A minibinder against a GIY-YIG domain protein

A threonine in a surface loop of the target lay at the center of the site, ringed by aromatic and polar side chains of a 78-residue minibinder. The target was a GIY-YIG domain-containing protein from the bacterial candidate phyla. All structures and binding changes described here were computed, not observed in experiments.

Target sequence: METLDVSVASIATIINKFYVYVLFSYKDKGLYIGYTTDLKKRLIAHVKGQVTSTRLRRPFKLIHYEYFISKVDAKAREKFLKSGFGRKQLKQALKRTLLKEN

Starting binder sequence: MNRFSEAYEELLDLIDKHKFGFVDEEFKDDFYAFAKRNFPELSFVDDLKSFDADDDDDKDQFDKLSGAIVDLIERRAQ

Computed backbone of the complex, before any changes:
């Protein structure tokens, strides 16, 4: 018997959403890398100036995000992208996007 | 220069330190230290320390309280 291996743990994982996202600041031409479980709500907060760390760096554009079903994986990814090597990799992956925004 | 203008310059330096994205816990700790240094008379400043930077509801509360401090600075730095 072939079954879809949908377990209670798999269902619980489907309802858990973990995002790592990248904003481009038009004010300073830098990036912001963040983590959230509710991407839409968090992006709205950035736009409205309700996120203290980015309030003075507005306006932003969302240029990239990644979805994870594991919080540990999402946090590890966020930490990697904030490193010097990870940031270089990200800029290479988004090179056409970043050329257009400059 | 008044205390709010001085606080505003410190705030700009703090934001510049974090503009390439640090983990949210580092920003929280730096902002708490900044607020405690400049506004120890505000009773809610100590609450900033208690928030979990990885919890979305706590992030919202942190942003509300820290935003009130930034509002105060911006209004009074003129």
């Amino acid at each position: 018997m072939e079954t879809l291996d949908v377990s209670v743990a798999s269902i619980a994982t489907i309802i858990n959403k973990f995002y790592v996202y990248v904003l481009f600041s038009y004010k300073d031409k830098g990036l912001y890398i963040g983590y959230t479980t509710d991407l839409k709500k968090r992006l709205i907060a950035h736009v409205k100036g309700q996120v203290t760390s980015t309030r003075l760096r507005r306006p932003f554009k969302l240029i990239h995000y990644e979805y994870f079903i594991s919080k540990v994986d999402a946090k590890a990814r966020e930490k990697f992208l904030k490193s010097g090597f990870g940031r270089k990799q990200l800029k290479q992956a988004l090179k056409r996007t970043l050329l257009k925004e400059n | 220069m008044n205390r709010f203008s001085e606080a505003y310059e410190e705030l700009l330096d703090l934001i510049d330190k974090h503009k390439f994205g640090f983990v949210d816990e580092e920003f929280k700790d730096d902002f708490y230290a900044f607020a405690k240094r400049n506004f120890p008379e505000l009773s809610f400043v100590d609450d900033l320390k208690s928030f979990d930077a990885d919890d979305d509801d706590d992030k919202d509360q942190f942003d509300k309280l820290s935003g009130a401090i930034v509002d105060l600075i911006e209004r009074r730095a003129q």

The threonine, target T52, met binder residues F27, F31, D63 and S66. The binder's first helix leaned on target S53, L56 and R57, while its fourth helix ran from target Y35 and T37 past R42 to R55. Each mutant was made from the best design so far, called the template, and compared with it.

The first substitution was Q61→E, at a glutamine in the binder's fourth helix that had no lasting contact with the target. The mutant was predicted to bind about equally well. The glutamate found no partner either, which probably explained the indifference. A backbone hydrogen bond appeared between binder G67 and target R55, but the template was left unchanged.

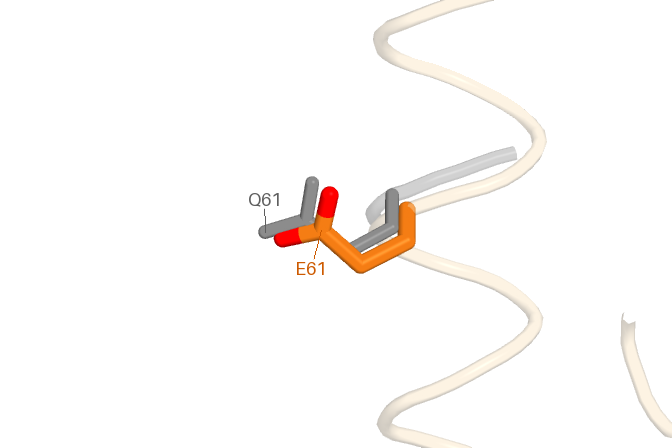
Q61→E, with the old side chain in gray and the new in orange; target residues, blue in the close-ups, are here too distant to be drawn. Dashes in these pictures mark polar contacts in a single prediction; some don't hold up in repeat predictions, and the text doesn't count them.

F22→Q + D56→E altered a binder loop residue whose backbone hydrogen-bonded to target K82, and a fourth-helix aspartate bonded to the backbone and side chain of target T37. With both in place, the binder was predicted to hold more tightly, and this mutant became the template. Q22 kept the backbone bond. E56 still bonded to the T37 backbone, and also hydrogen-bonded to target T36 and rested against both threonines. Its longer reach may have helped, though this mutant alone could not apportion the credit.

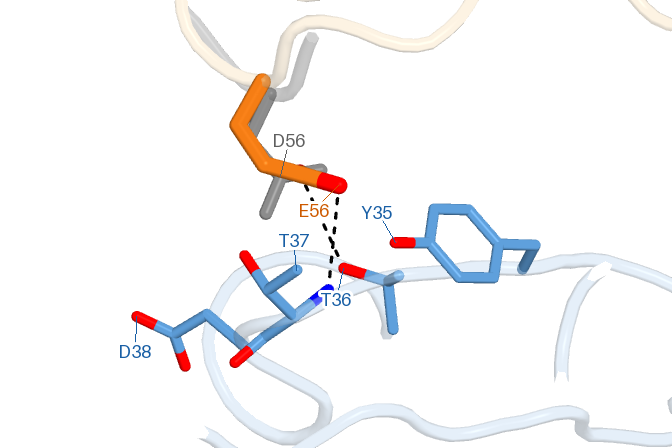
D56→E beside target Y35, T36, T37 and D38.

In Y8→M + V70→D, the binder gave up a first-helix tyrosine that grazed target L56 and a fourth-helix valine that lay against target R55. According to the prediction, the pair made it far worse at holding the target. No reliable bound arrangement emerged. An aspartate might seem to suit an arginine, but it may have sacrificed nonpolar contact and crowded the binder's own D71 and E74. The methionine could also have contributed.

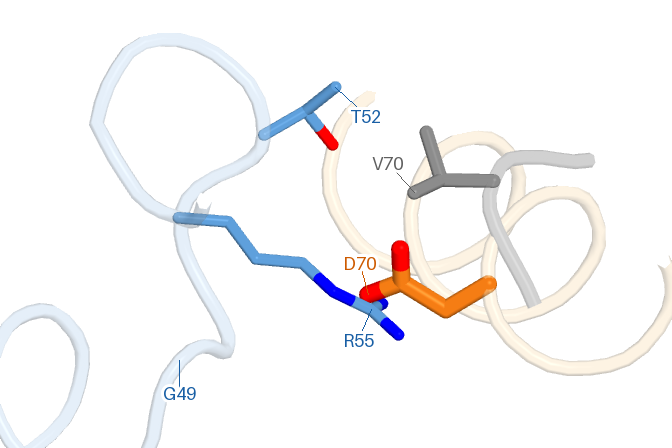
V70→D superimposed on the template's pose, with target G49, T52 and R55.

D54→W + D63→W replaced two binder aspartates. D54, in a loop, formed a salt bridge with target K75, while D63, in the fourth helix, paired with target R42, touched V51 and hydrogen-bonded to the T52 backbone. The computed comparison strongly favored the template. The mutant could not be placed with confidence, plausibly because bulky, neutral indoles could replace neither salt bridge.

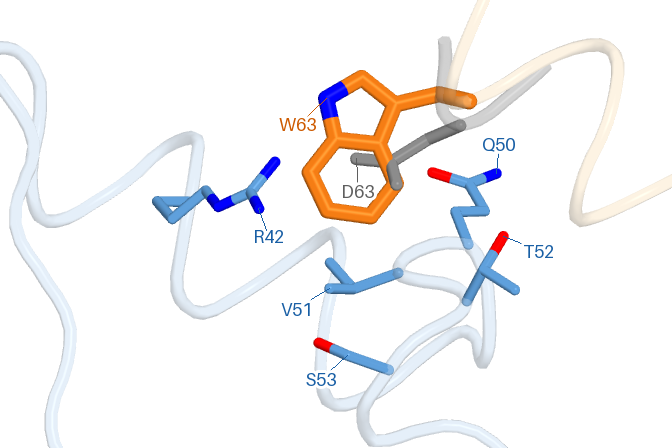
D63→W overlaid on the template's pose, with target R42, Q50, V51, T52 and S53.

E56→A trimmed the binder glutamate that engaged target T36 and T37 down to a methyl group. In silico, affinity declined steeply relative to the template. Alanine made no persistent contact, presumably lacking both the length to reach the threonines and the oxygens to accept their hydrogen bonds.

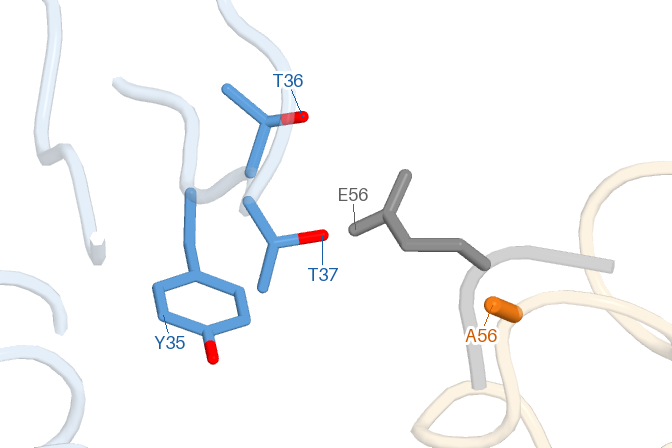
E56→A near target Y35, T36 and T37.

E56→H put an imidazole in place of the same carboxylate, the partner of target T36 and T37. This mutant was expected to fall far short of the template in binding. Histidine only brushed target T37 and K41, and the hydrogen bonds were gone. Polarity alone was apparently insufficient without glutamate's shape or charge.

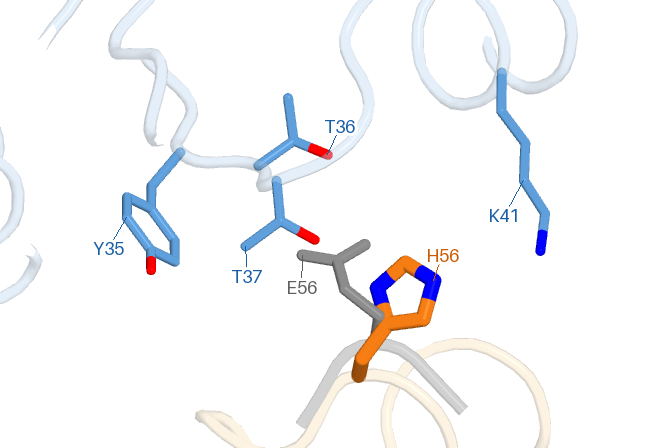
E56→H with target Y35, T36, T37 and K41.

D60→I exchanged an aspartate in the binder's fourth helix, salt-bridged to target K41, for a branched hydrocarbon. As modelled, the mutant bound about as well as the template, which was retained. Isoleucine made only glancing contact with K41. Elsewhere, binder Q22 gained a hydrogen bond to target S53, and binder F20 left target R87. The salt bridge seemed dispensable, as ion pairs exposed to water often are.

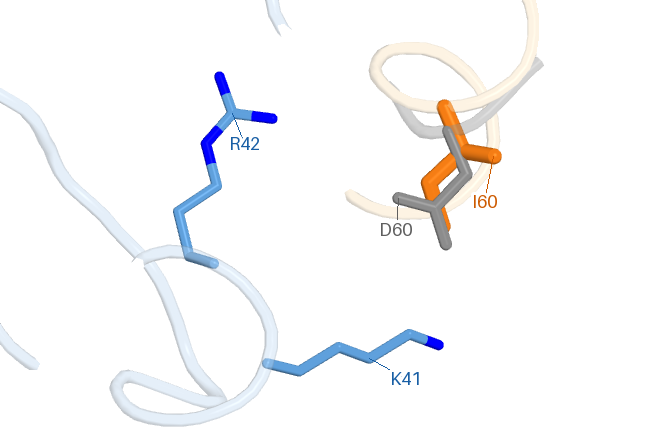
D60→I opposite target K41 and R42.

F20→K changed a binder loop phenylalanine that rested on target G30 and R87. Once the lysine was introduced, predicted binding became far looser. There was no dependable model of the complex, but a positive charge beside an arginine was probably a poor exchange for an aromatic ring.

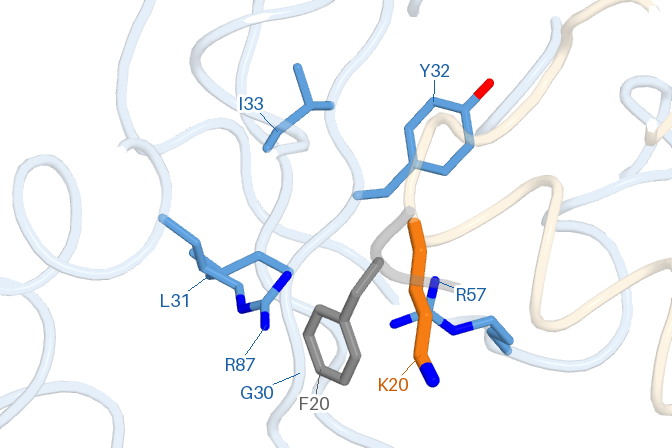
F20→K placed on the template's pose, among target G30, L31, Y32, I33, R57 and R87.

K59→R concerned a lysine in the binder's fourth helix that hydrogen-bonded to the backbone of target Y35, close to the like charge of target R42. By the prediction, it made the binder better at holding the target, and it was carried into the template. Arginine kept the backbone bond and also lay against R42, although binder E56 lost its packing with target T36 and binder D60 its salt bridge to target K41. Flat guanidinium groups can stack despite their shared charge, which may account for the gain.

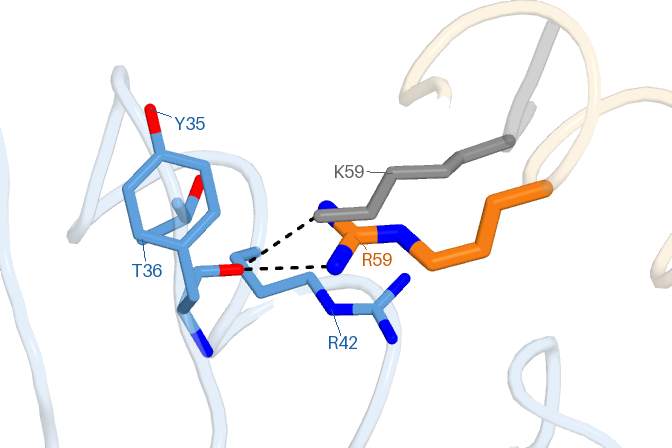
K59→R beside target Y35, T36 and R42.

F27→E replaced a ring in the binder's second helix that covered target T52 and S53. In computed binding, the advantage went to the template by a wide margin. The mutant had no well-defined position on the target. A carboxylate is costly to withdraw from water and probably could not stand in for the broad nonpolar face.

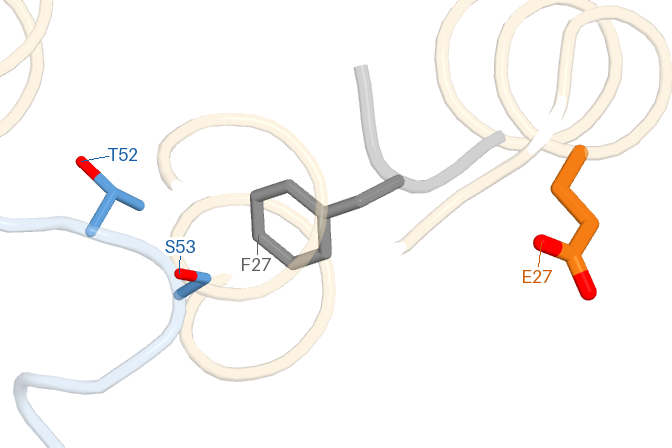
F27→E superimposed on the template's pose, with target T52 and S53.

Y8→H + L12→N altered two residues of the binder's first helix, each in only faint contact with target L56. Modelled affinity was on par with that of the template, which stayed as it was. H8 had no consistent partner and N12 still skimmed L56, suggesting that both lay at the tolerant rim of the interface.

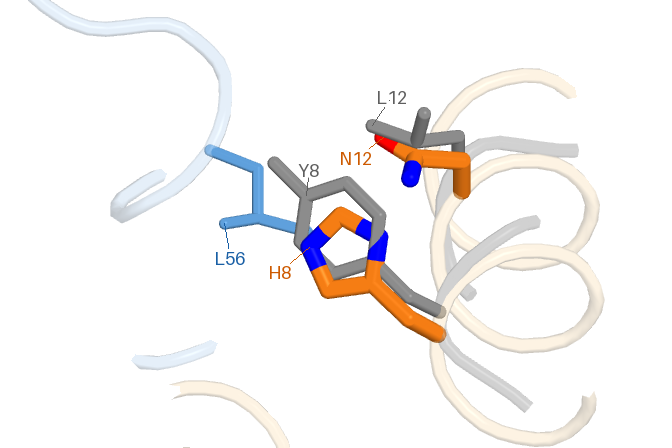
Y8→H + L12→N near target L56.

I15→D + D71→Q changed a binder isoleucine, set against target S53 and R57 from the first helix, and a fourth-helix aspartate paired with target R55. Given these substitutions, binding was expected to fall well below the template's. D15 lay against target L56 instead and Q71 had no stable contact, though binder E56 regained its packing with target T36. Lost nonpolar contact, the lost salt bridge or both could have been responsible.

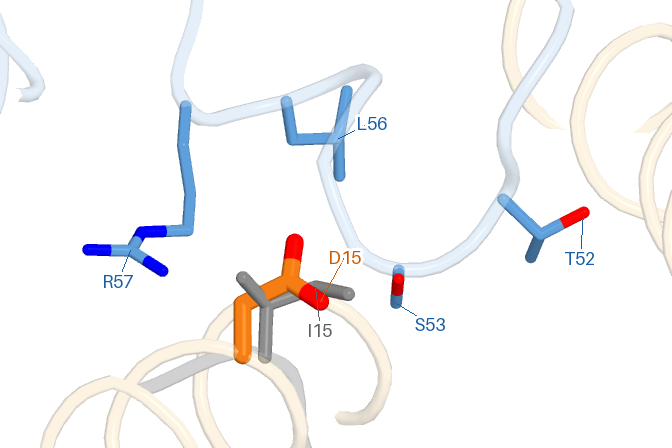
I15→D with target T52, S53, L56 and R57.

K19→Y replaced a lysine at the end of the binder's first helix that lay along target D28 and R57. The mutant was predicted to bind less well. Yet tyrosine kept those neighbors, touched target G30 and hydrogen-bonded to the D28 and G30 backbones, while its own backbone bonded to R57. Binder E56 also returned to target T36. These richer contacts did not explain the decline.

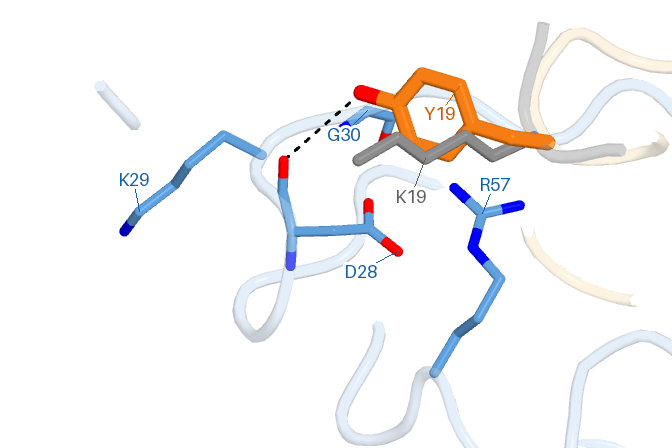
K19→Y beside target D28, K29, G30 and R57.

D24→W removed an aspartate in the binder's second helix that sat near the like charge of target E78 and formed a salt bridge with target K82. With tryptophan there, the modelled binder held on much more loosely. The indole made no sustained contact, and binder R59 no longer lay against target R42. Any relief from repulsion was apparently outweighed by the lost salt bridge or the added bulk.

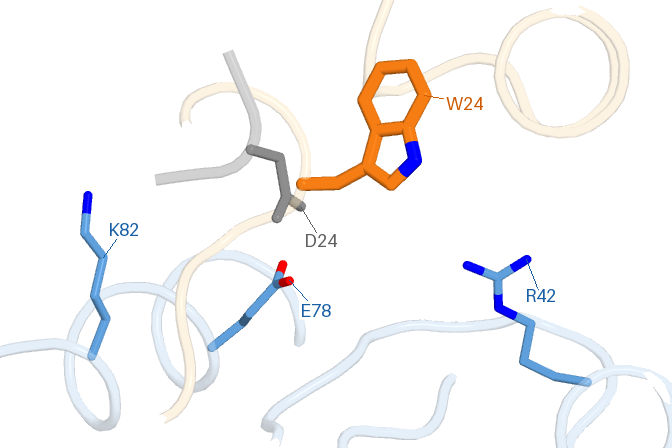
D24→W with target R42, E78 and K82.

E56→Y returned to the binder glutamate, which in this template rested on target Y35 and T37 and hydrogen-bonded to the backbone and side chain of T37. Computed affinity dropped sharply. Tyrosine merely grazed target T36 and T37, and binder D63 lost touch with target V51. The rigid ring probably could not present its hydroxyl where the carboxylate had been.

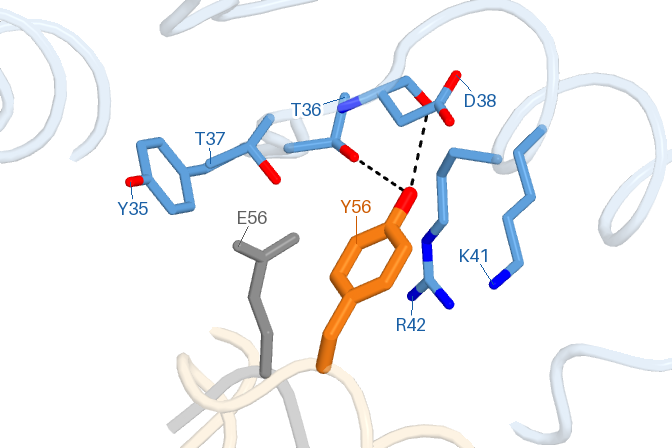
E56→Y among target Y35, T36, T37, D38, K41 and R42.

L11→Y + D71→Y put tyrosines at a first-helix binder leucine touching target L56 and at the aspartate paired with target R55. The predicted contest in binding went heavily to the template. Y11 still touched L56, but Y71 engaged nothing steadily. Binder I15 and D60 gained contacts with target L56 and K41, respectively, while binder D63 left target V51. The broken R55 salt bridge was again a suspect, though position 71 was never changed alone.

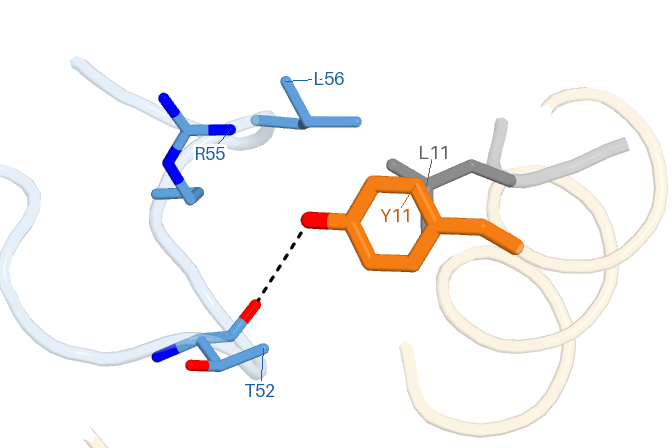
L11→Y near target T52, R55 and L56.

E56→D shortened the binder glutamate at target Y35 and T37 by one methylene, restoring the starting residue. The mutant was expected to trail the template badly in binding. Aspartate kept a hydrogen bond to the T37 side chain but lost the backbone bond and the packing. New contacts from binder F20 to target L31 and binder D60 to target K41 did not compensate. With charge unchanged, reach was the likely difference, supporting a role for glutamate in the earlier paired gain.

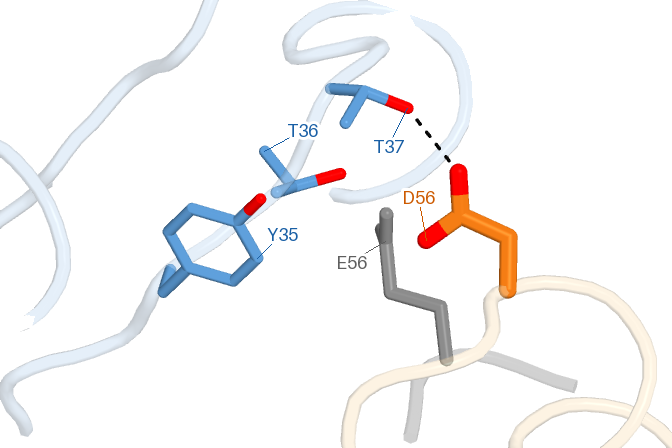
E56→D beside target Y35, T36 and T37.

D63→N + V70→E moved a negative charge along the binder's fourth helix, from the aspartate that engaged target R42, V51 and T52 to the site of the valine against target R55. According to the calculation, the binder became much worse at holding the target. Its pose shifted, with N63 hydrogen-bonded to T52 but no longer paired with R42, and E70 against T52 instead of R55. Binder R59 also lost its packing with R42. The charge at 63 may have helped to position the helix, but the two effects were not separated.

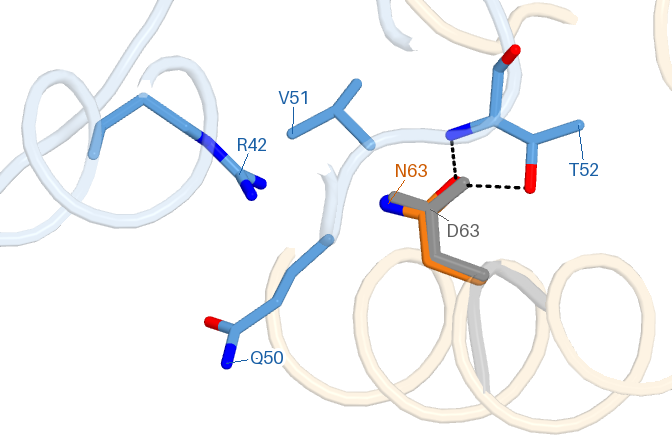
D63→N with target R42, Q50, V51 and T52.

S66→H enlarged a serine in the binder's fourth helix that nestled against target T52 and hydrogen-bonded to it. The mutant was predicted to bind far worse. No trustworthy complex resulted, perhaps because a gap that admitted a hydroxyl had no room for a ring.

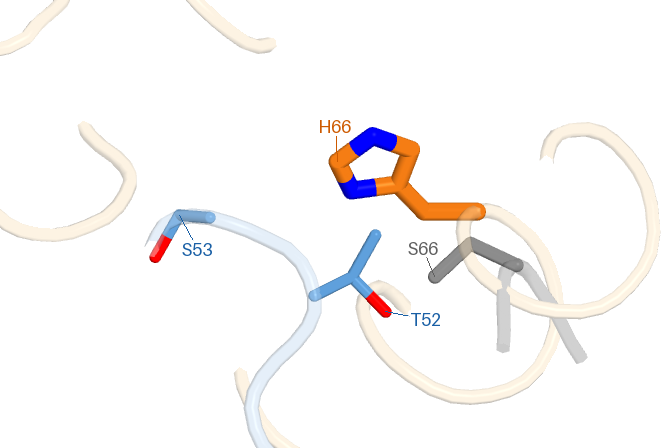
S66→H overlaid on the template's pose, with target T52 and S53.

The best design overall carried F22→Q + D56→E + K59→R. Its interface was modelled with confidence, and its predicted binding was far better than the starting binder's. In this model, binder Q22 lay against target Y32 and K82 and hydrogen-bonded to the backbone of target I33.

Final binder sequence: MNRFSEAYEELLDLIDKHKFGQVDEEFKDDFYAFAKRNFPELSFVDDLKSFDADDEDDRDQFDKLSGAIVDLIERRAQ

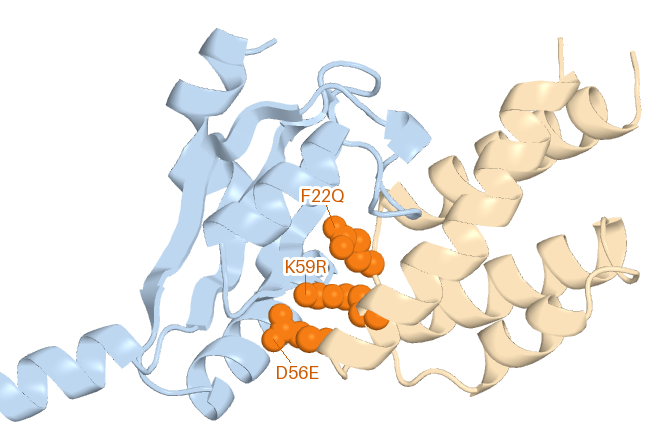
The whole final complex, with the target in pale blue, the binder in pale orange and the side chains from F22→Q + D56→E + K59→R as orange spheres.

The predictions favored a binder that enclosed target T52 with an aromatic ring at binder position 27 and a small hydroxyl side chain at 66. Along target Y35 to T37, they preferred arginine to lysine at binder position 59, and glutamate at 56 to aspartate, alanine, histidine or tyrosine. Single substitutions also supported keeping the binder's phenylalanine at 20, aspartate at 24 and lysine at 19. Less certainly, paired substitutions pointed to binder acids at 54, 63 and 71, facing target K75, R42 and R55, and to aliphatic side chains at 11, 15 and 70. Binder positions 8, 12, 60 and 61 each tolerated a change without benefit. The predictions weighed against putting charges in place of nonpolar contacts, forcing rings into snug polar sites, and assuming that added contacts meant a better binder.